# Walking through a minibinder design against a RelE/ParE family toxin

The target is a bacterial type II toxin-antitoxin system toxin of the RelE/ParE family, and the binder is a 66-residue minibinder.

Target sequence: MPKLEFTNAALRDYKKLASAMIDRINRSIDGLETNPLPPGHRKFTAEETLYRVRVGDYRIIYDYHDGSDTLTVTRIRHRREVYR

Starting binder sequence: MEKEIIEELQELAEQNYTGSFSTAARAAMKLLERLIKEGKMPKEDVDFFLVQFIQLWLGVRAKKQQ

Folding the sequences together gives this model.
Amino acid sequence: MPKLEFTNAALRDYKKLASAMIDRINRSIDGLETNPLPPGHRKFTAEETLYRVRVGDYRIIYDYHDGSDTLTVTRIRHRREVYR
Amino acid sequence: MEKEIIEELQELAEQNYTGSFSTAARAAMKLLERLIKEGKMPKEDVDFFLVQFIQLWLGVRAKKQQ
């Protein structure tokens, strides 16, 4: 299983989650611990290991390093906050 | 009061470090709800202590997995 980490920004985002979404977000994180590269993940650049998964109206944005087997949740953003 | 809550969360993290993230978080929520019911913690502090628990739990896992 990968080493799980949260950035400070992700912890702040987690703190703001609607209470109805907390359990769904937590279960999605469980899924990432089992398989960090689920269907629908996306790689943005050759050097970046940045990925995202959708959970209802939220996206979990995470870094995954296969070599160190480290999963770092970097943001948990509401889809409205992502659209500009 | 905050110190005592953190100590309970630390113990809970040590009891739940082998399980899934959602199972550990659910256990923390049950503890926090009990503390609210007992008048030991205001309801508005739940998000703060849940985040504190996450940090404690991750720390315990990192140490035990090494």
């Amino acid at each position: 299983m990968p080493k799980l980490e949260f950035t400070n920004a992700a912890l702040r985002d987690y703190k703001k989650l609607a209470s109805a979404m907390i359990d769904r977000i937590n279960r999605s994180i469980d899924g990432l611990e089992t398989n960090p590269l689920p269907p629908g993940h996306r790689k943005f650049t050759a050097e970046e290991t940045l990925y995202r998964v959708r959970v209802g109206d939220y996206r979990i944005i995470y870094d995954y390093h296969d070599g160190s087997d480290t999963l770092t949740v970097t943001r948990i953003r509401h889809r409205r906050e992502v659209y500009r | 009061m905050e110190k005592e809550i953190i100590e309970e969360l630390q113990e809970l993290a040590e009891q739940n470090y082998t399980g899934s993230f959602s199972t550990a978080a659910r256990a923390a929520m049950k503890l926090l709800e009990r503390l609210i019911k007992e008048g030991k913690m205001p309801k508005e502090d739940v998000d703060f202590f849940l985040v504190q628990f996450i940090q404690l739990w991750l720390g315990v896992r990192a140490k035990k997995q090494q």

Both the complexes and the binding outcomes described here were computed from models; none of them was measured in a laboratory.

## 1. V46F + D47A + I54M

The binder was changed by V46F + D47A + I54M, all on its helix 3. What followed for binding, by prediction, was no net effect, so the starting design remained the parent.

In the parent, V46 had no steady contact with the target, D47 only grazed the target's K15, and I54 packed against the target's F6 and Y14. After the changes, F46 lightly touched I22, A47 packed against K15, and M54 kept both of I54's contacts. The binder's M29 also gained packing on I22, while its F21 lost F6 and Y14. Gains in one place and losses in another may have offset each other, but with three changes made together, their separate effects cannot be told apart.

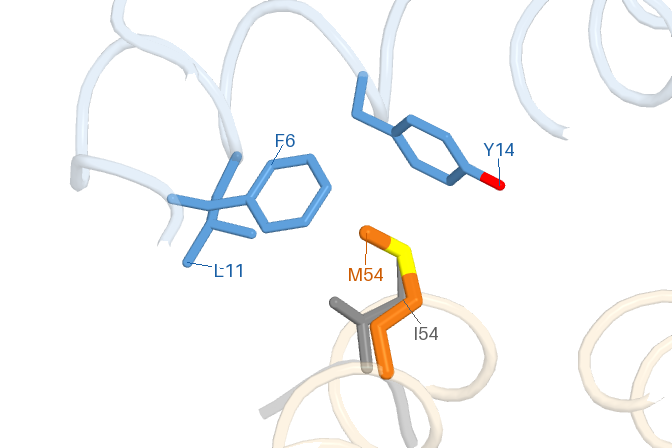
Close-up of I54M, with the old side chain in gray, the new one in orange and the target's F6, L11 and Y14 in blue. Only one of the repeated predictions is pictured each time, with dashes for its possible hydrogen bonds; the text follows the consensus of the predictions, so the two can differ.

## 2. A25M

With A25M, predicted binding improved, and this candidate became the new parent.

Position 25 lies on the binder's helix 2, facing the target's Y14 and N26. The small alanine made only slight contact with them, whereas M25 packed against both. On helix 3, the binder's I54 also picked up packing on the target's L11. The likely reason is size: methionine's longer, nonpolar side chain can cover surface that alanine is too short to reach.

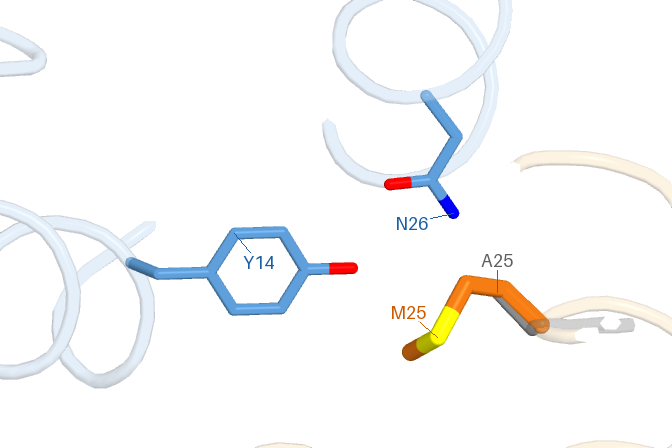
Close-up of A25M beside the target's Y14 and N26.

## 3. R61Y

The predicted binding outcome for R61Y, with the parent as the point of comparison, was a loss. The change was dropped.

R61 sits toward the end of the binder's helix 3, where it formed a salt bridge with the target's E33. Y61 had only faint contact with M1, P2 and E33. Tyrosine is large and aromatic, but it carries no positive charge to pair with the acidic E33, and losing that pairing probably explains the weaker prediction.

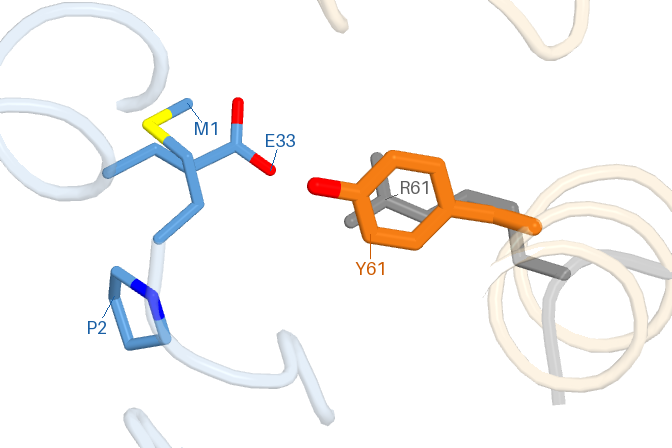
Close-up of R61Y near the target's M1, P2 and E33.

## 4. M25S

For the M25S variant, the predicted affinity declined sharply, and the parent kept its methionine.

This candidate returned to the helix 2 position changed in candidate 2. M25 had packed on the target's Y14 and N26; S25 lost Y14 altogether and kept only a light touch on N26. Serine is short and polar, so it probably could not replace the nonpolar cover that methionine had supplied. Together with A25M, this result suggests that side-chain reach matters at position 25.

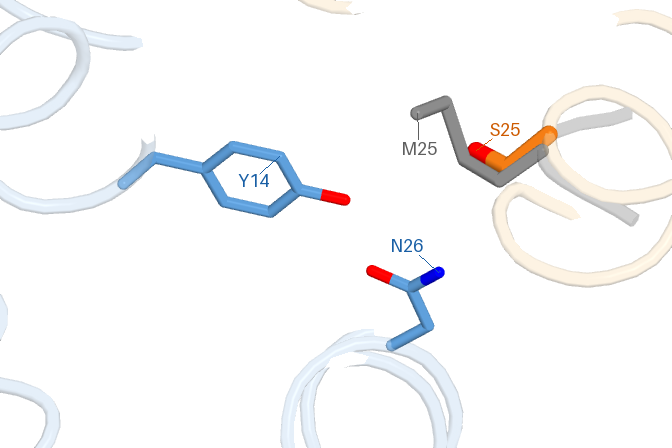
Close-up of M25S beside the target's Y14 and N26.

## 5. S20R

Here S20R was examined. Binding was predicted to be unaffected by it, and the parent stayed as it was.

Position 20 is in the loop just before the binder's helix 2. S20 had brushed against the target's D30 and E33. R20 made many more contacts: it packed on D30, formed a salt bridge with it, and made hydrogen bonds to D30's backbone and to T34. A positive charge suits this acidic patch, yet the prediction did not move. The contacts do not show why, and the case is a useful warning that a longer list of contacts need not mean a better predicted binder.

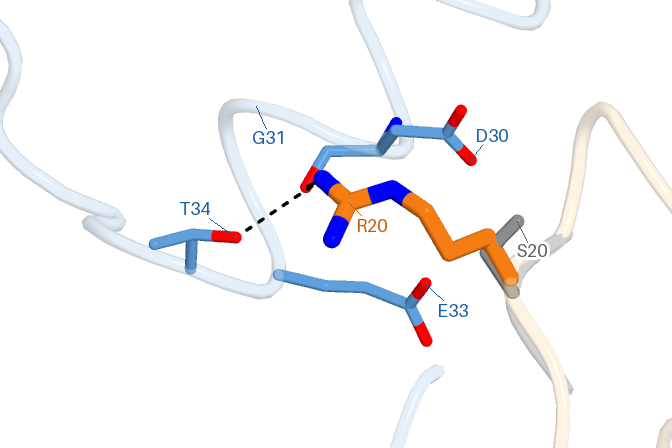
Close-up of S20R near the target's D30, G31, E33 and T34.

## 6. D47E + L50M + I54K

Computationally, the candidate carrying D47E + L50M + I54K bound far less favorably than the parent, which was retained.

All three positions are on the binder's helix 3. In the parent, D47 lightly touched the target's K15 and I22, L50 lightly touched Y14 and I22, and I54 packed firmly on F6, L11 and Y14. With the changes in place, the model could not settle on a reliable way for the binder to sit on the target, so there are no new contacts to interpret. Placing lysine's charge among I54's largely nonpolar neighbors is a plausible cause, but this candidate alone cannot separate it from the other two changes.

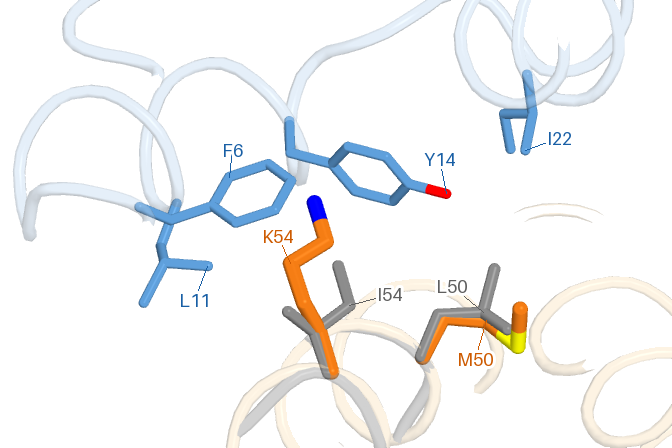
Close-up of I54K and L50M, laid onto the earlier design's pose, with the target's F6, L11, Y14 and I22.

## 7. F21L

The binder was changed by F21L. What followed for binding, by prediction, was no net effect, and F21 stayed in the parent.

F21 is at the start of the binder's helix 2. It packed on the target's L4, F6, Y14, N26 and I29, and its backbone formed a hydrogen bond to D30. L21 kept N26, I29 and the backbone bond but lost the other three contacts. The binder's I54 also lost L11, while its S20 gained a hydrogen bond to D30. Leucine is still a sizeable nonpolar residue, which may be why the smaller footprint was tolerated.

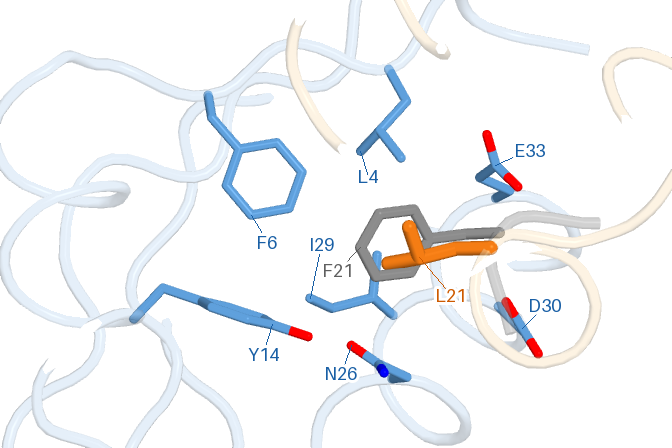
Close-up of F21L among the target's L4, F6, Y14, N26, I29, D30 and E33.

## 8. F21W + L50M + I54P

With F21W + L50M + I54P, predicted binding weakened greatly, and none of the three changes was kept.

These changes touched both binding helices: position 21 on helix 2, and positions 50 and 54 on helix 3. The parent's F21 and I54 each packed on several target residues, F6 and Y14 among them, while L50 made only light contact with Y14 and I22. The model found no dependable placement for the changed binder. Proline commonly disrupts helices, so I54P is a reasonable suspect, but the bulkier tryptophan or the methionine may also have contributed.

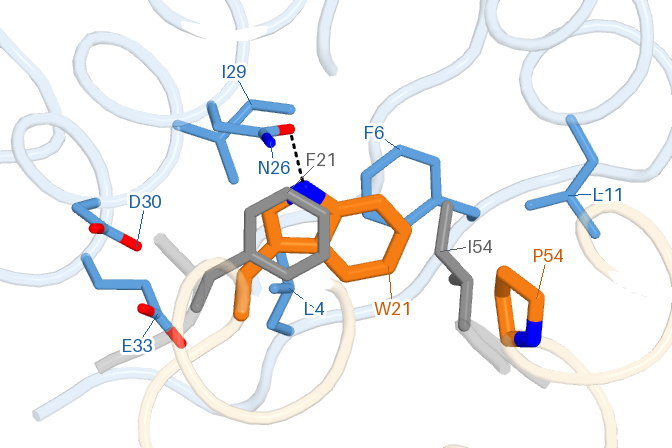
Close-up of F21W and I54P with the target's L4, F6, L11, N26, I29, D30 and E33.

## 9. S22N + M25S + D47Y

The predicted binding outcome for S22N + M25S + D47Y, with the parent as the point of comparison, was a heavy loss. The parent was unchanged.

S22, on the binder's helix 2, packed on the target's N26 and R27 and hydrogen-bonded to D30 through both its backbone and its side chain. M25 packed on Y14 and N26, and D47, on helix 3, lightly touched K15 and I22. Once all three were changed, the model no longer gave a trustworthy arrangement. M25S had already been predicted to do great harm by itself, so it could account for a loss of this size; what S22N and D47Y added is unknown.

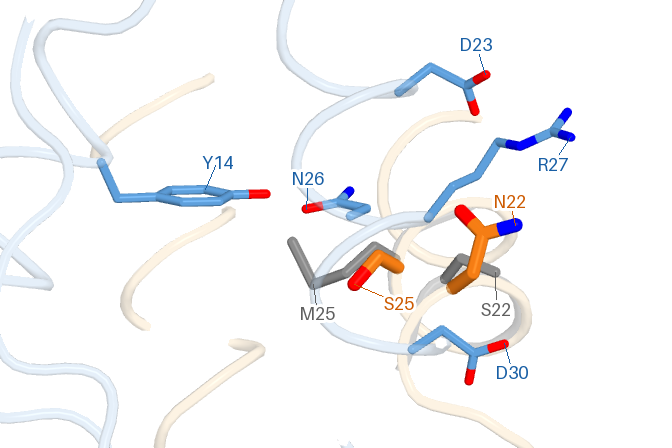
Close-up of S22N and M25S with the target's Y14, D23, N26, R27 and D30.

## 10. F21V

For the F21V variant, the predicted affinity declined steeply, and the parent kept F21.

This was a single change at the position where leucine had been tolerated. The parent's F21 packed on the target's L4, F6, Y14, N26 and I29, with its backbone bonded to D30. With V21, the model lost its confident placement of the binder. Valine is nonpolar like leucine, but shorter, so it may leave too much of this pocket unfilled. At position 21, being nonpolar does not seem to be enough; size appears to count as well.

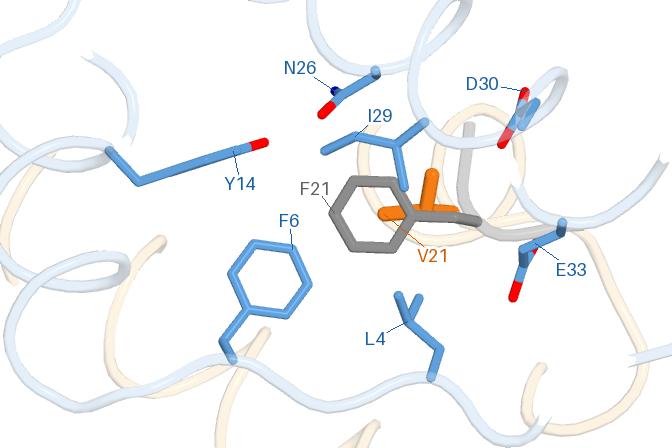
Close-up of F21V among the target's L4, F6, Y14, N26, I29, D30 and E33.

## 11. R61N

Here R61N was examined. Binding was predicted to be diminished by it, and R61 was retained.

The parent's R61 formed a salt bridge with the target's E33. N61 made no steady contact with the target at all, although the binder's S20 gained a hydrogen bond to D30. Asparagine is polar but uncharged, and shorter than arginine, so it probably cannot stand in for the lost charge pairing. Tyrosine had fared poorly here too, despite its bulk, which makes the positive charge the more likely asset.

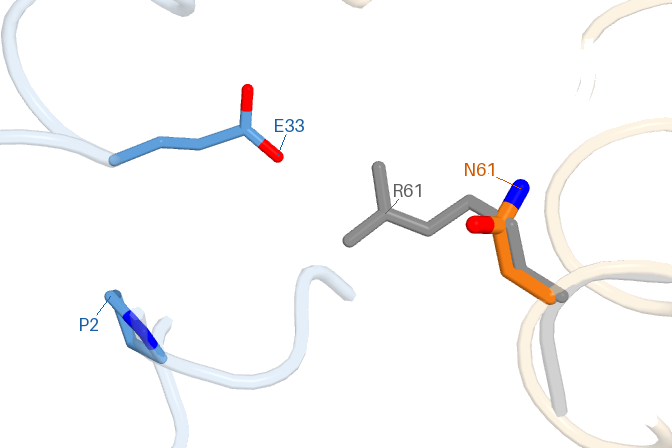
Close-up of R61N near the target's P2 and E33.

## 12. S22R

Computationally, the candidate carrying S22R bound far less favorably than the parent, so S22 stayed.

S22 had packed on the target's N26 and R27 and made backbone and side-chain hydrogen bonds to D30. R22 gained a salt bridge with D23 and packed on N26, R27 and D30, but both of those hydrogen bonds disappeared. It also placed a positive charge close to the target's R27, and the binder's M25 lost its packing on Y14. The new salt bridge evidently did not make up for this in the prediction, perhaps because a small polar residue suits this crowded spot better than a long charged one.

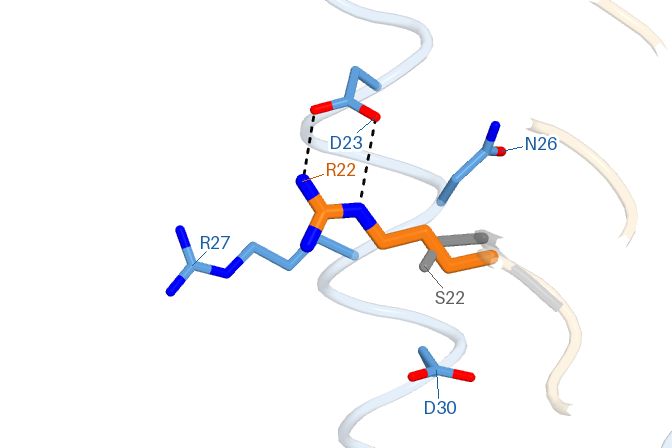
Close-up of S22R near the target's D23, N26, R27 and D30.

## 13. I54K

The binder was changed by I54K. What followed for binding, by prediction, was severe impairment, and I54 remained in the parent.

I54, on the binder's helix 3, packed on the target's F6, L11 and Y14. With K54, the model had no settled pose to offer. Lysine's charge is probably a poor match for these mostly nonpolar neighbors. The result also sheds light on candidate 6: I54K alone is enough for a large predicted loss, whatever D47E and L50M contributed there.

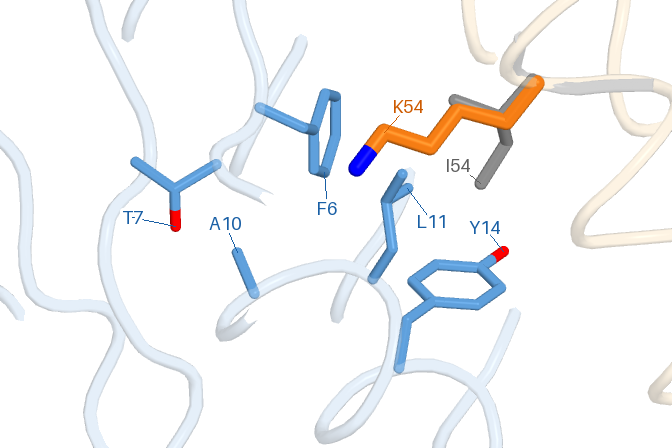
Close-up of I54K, laid onto the earlier design's pose, with the target's F6, T7, A10, L11 and Y14.

## 14. F21L + F48Y + R61E

With F21L + F48Y + R61E, predicted binding weakened greatly, and the parent carried on unchanged.

L21 again kept the target's N26 and I29 and the backbone bond to D30, losing L4, F6 and Y14. On helix 3, Y48 grazed K15 just as F48 had, while E61 lost the salt bridge with E33. F21L had been neutral by itself, so it is an unlikely sole cause. R61E put a negative charge where the target is already negative, which makes it the leading suspect, though neither it nor F48Y was tested alone.

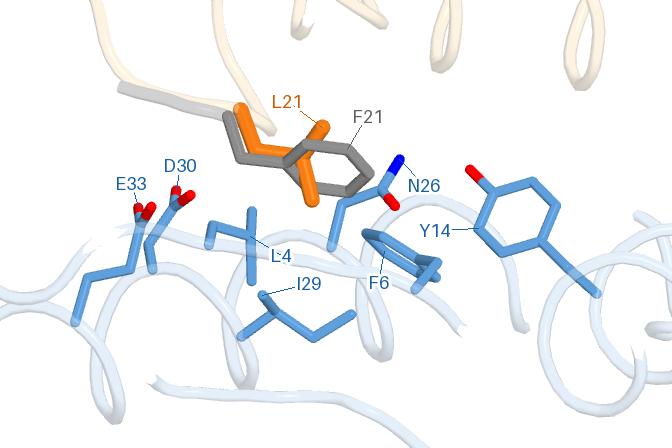
Close-up of F21L among the target's L4, F6, Y14, N26, I29, D30 and E33.

## 15. S20R + V46F + D47A

The predicted binding outcome for S20R + V46F + D47A, with the parent as the point of comparison, was a gain. All three changes were carried forward in a new parent.

R20 packed on the target's D30, F46 lightly touched I22, and A47 packed on K15, where D47 had made only slight contact. The binder's M29 also gained packing on I22. S20R alone had been neutral, and V46F + D47A had been neutral alongside I54M in the starting design. The added nonpolar contact around I22 may have helped, but the gain belongs to the set, since no candidate isolated its source.

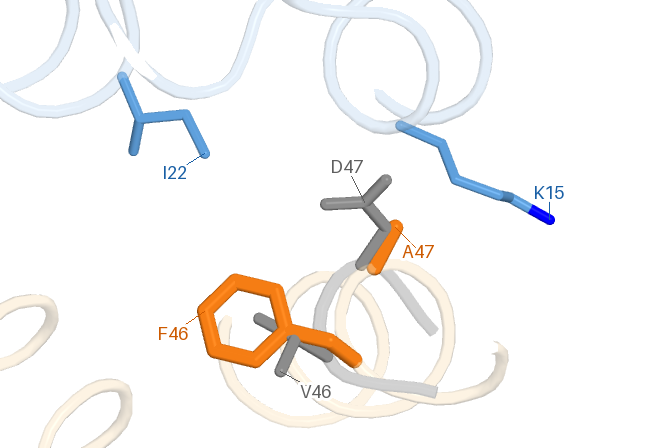
Close-up of D47A and V46F near the target's K15 and I22.

## 16. W57F

For the W57F variant, the predicted affinity improved, and the change was adopted.

W57, on the binder's helix 3, had barely touched the target's L4, and F57 made no steady contact with the target. The contacts therefore do not explain the gain. Any benefit may be indirect, arising within the binder itself, but nothing here confirms that.

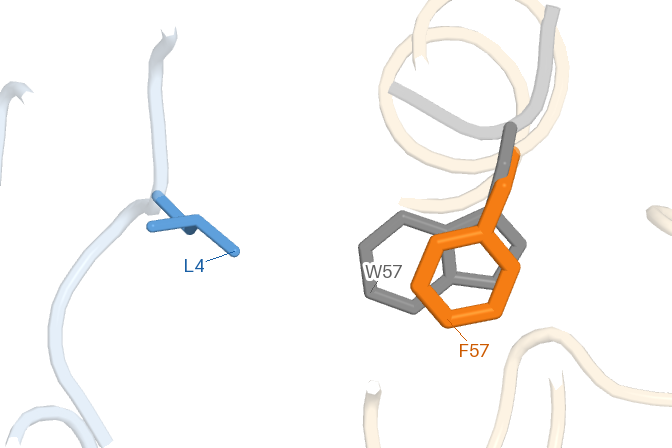
Close-up of W57F near the target's L4.

## The final design

The last candidate was the best overall. It combined S20R, A25M, V46F, D47A and W57F, and its predicted binding was far better than the starting design's.

Final binder sequence: MEKEIIEELQELAEQNYTGRFSTAMRAAMKLLERLIKEGKMPKEDFAFFLVQFIQLFLGVRAKKQQ

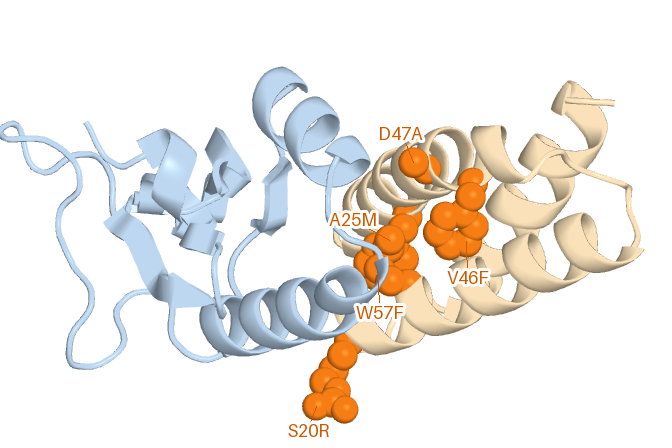
The whole final complex, with the target in pale blue, the binder in pale orange and the side chains that differ from the start as orange spheres.

## What this target wants from a binder

The predictions favor a nonpolar core flanked by well-placed polar and charged contacts. At the core, position 54 calls for a nonpolar side chain against the target's F6, L11 and Y14: isoleucine served well, methionine was tolerated within a neutral set, and lysine was very costly. Position 21 needs nonpolar bulk. Phenylalanine and leucine were predicted to be equivalent, while valine fell far short; tryptophan was tried only in company, so it remains unresolved. Position 25 favors a long nonpolar side chain over Y14 and N26, with methionine ahead of alanine and far ahead of serine.

Around that core, position 61 should keep its arginine opposite the target's E33, as every replacement tried came with a loss, although glutamate was tested only alongside other changes. Position 22 favors a small serine bonded to D30; arginine there was very costly, and asparagine was never isolated. Arginine at position 20, phenylalanine at 46 and alanine at 47 were favored as a set, without showing which matters most. Phenylalanine at 57 was also favored, for reasons the contacts leave open.

What to avoid, on these predictions, is charge in the nonpolar core, undersized side chains at positions 21 and 25, and giving up the charge pairing with E33.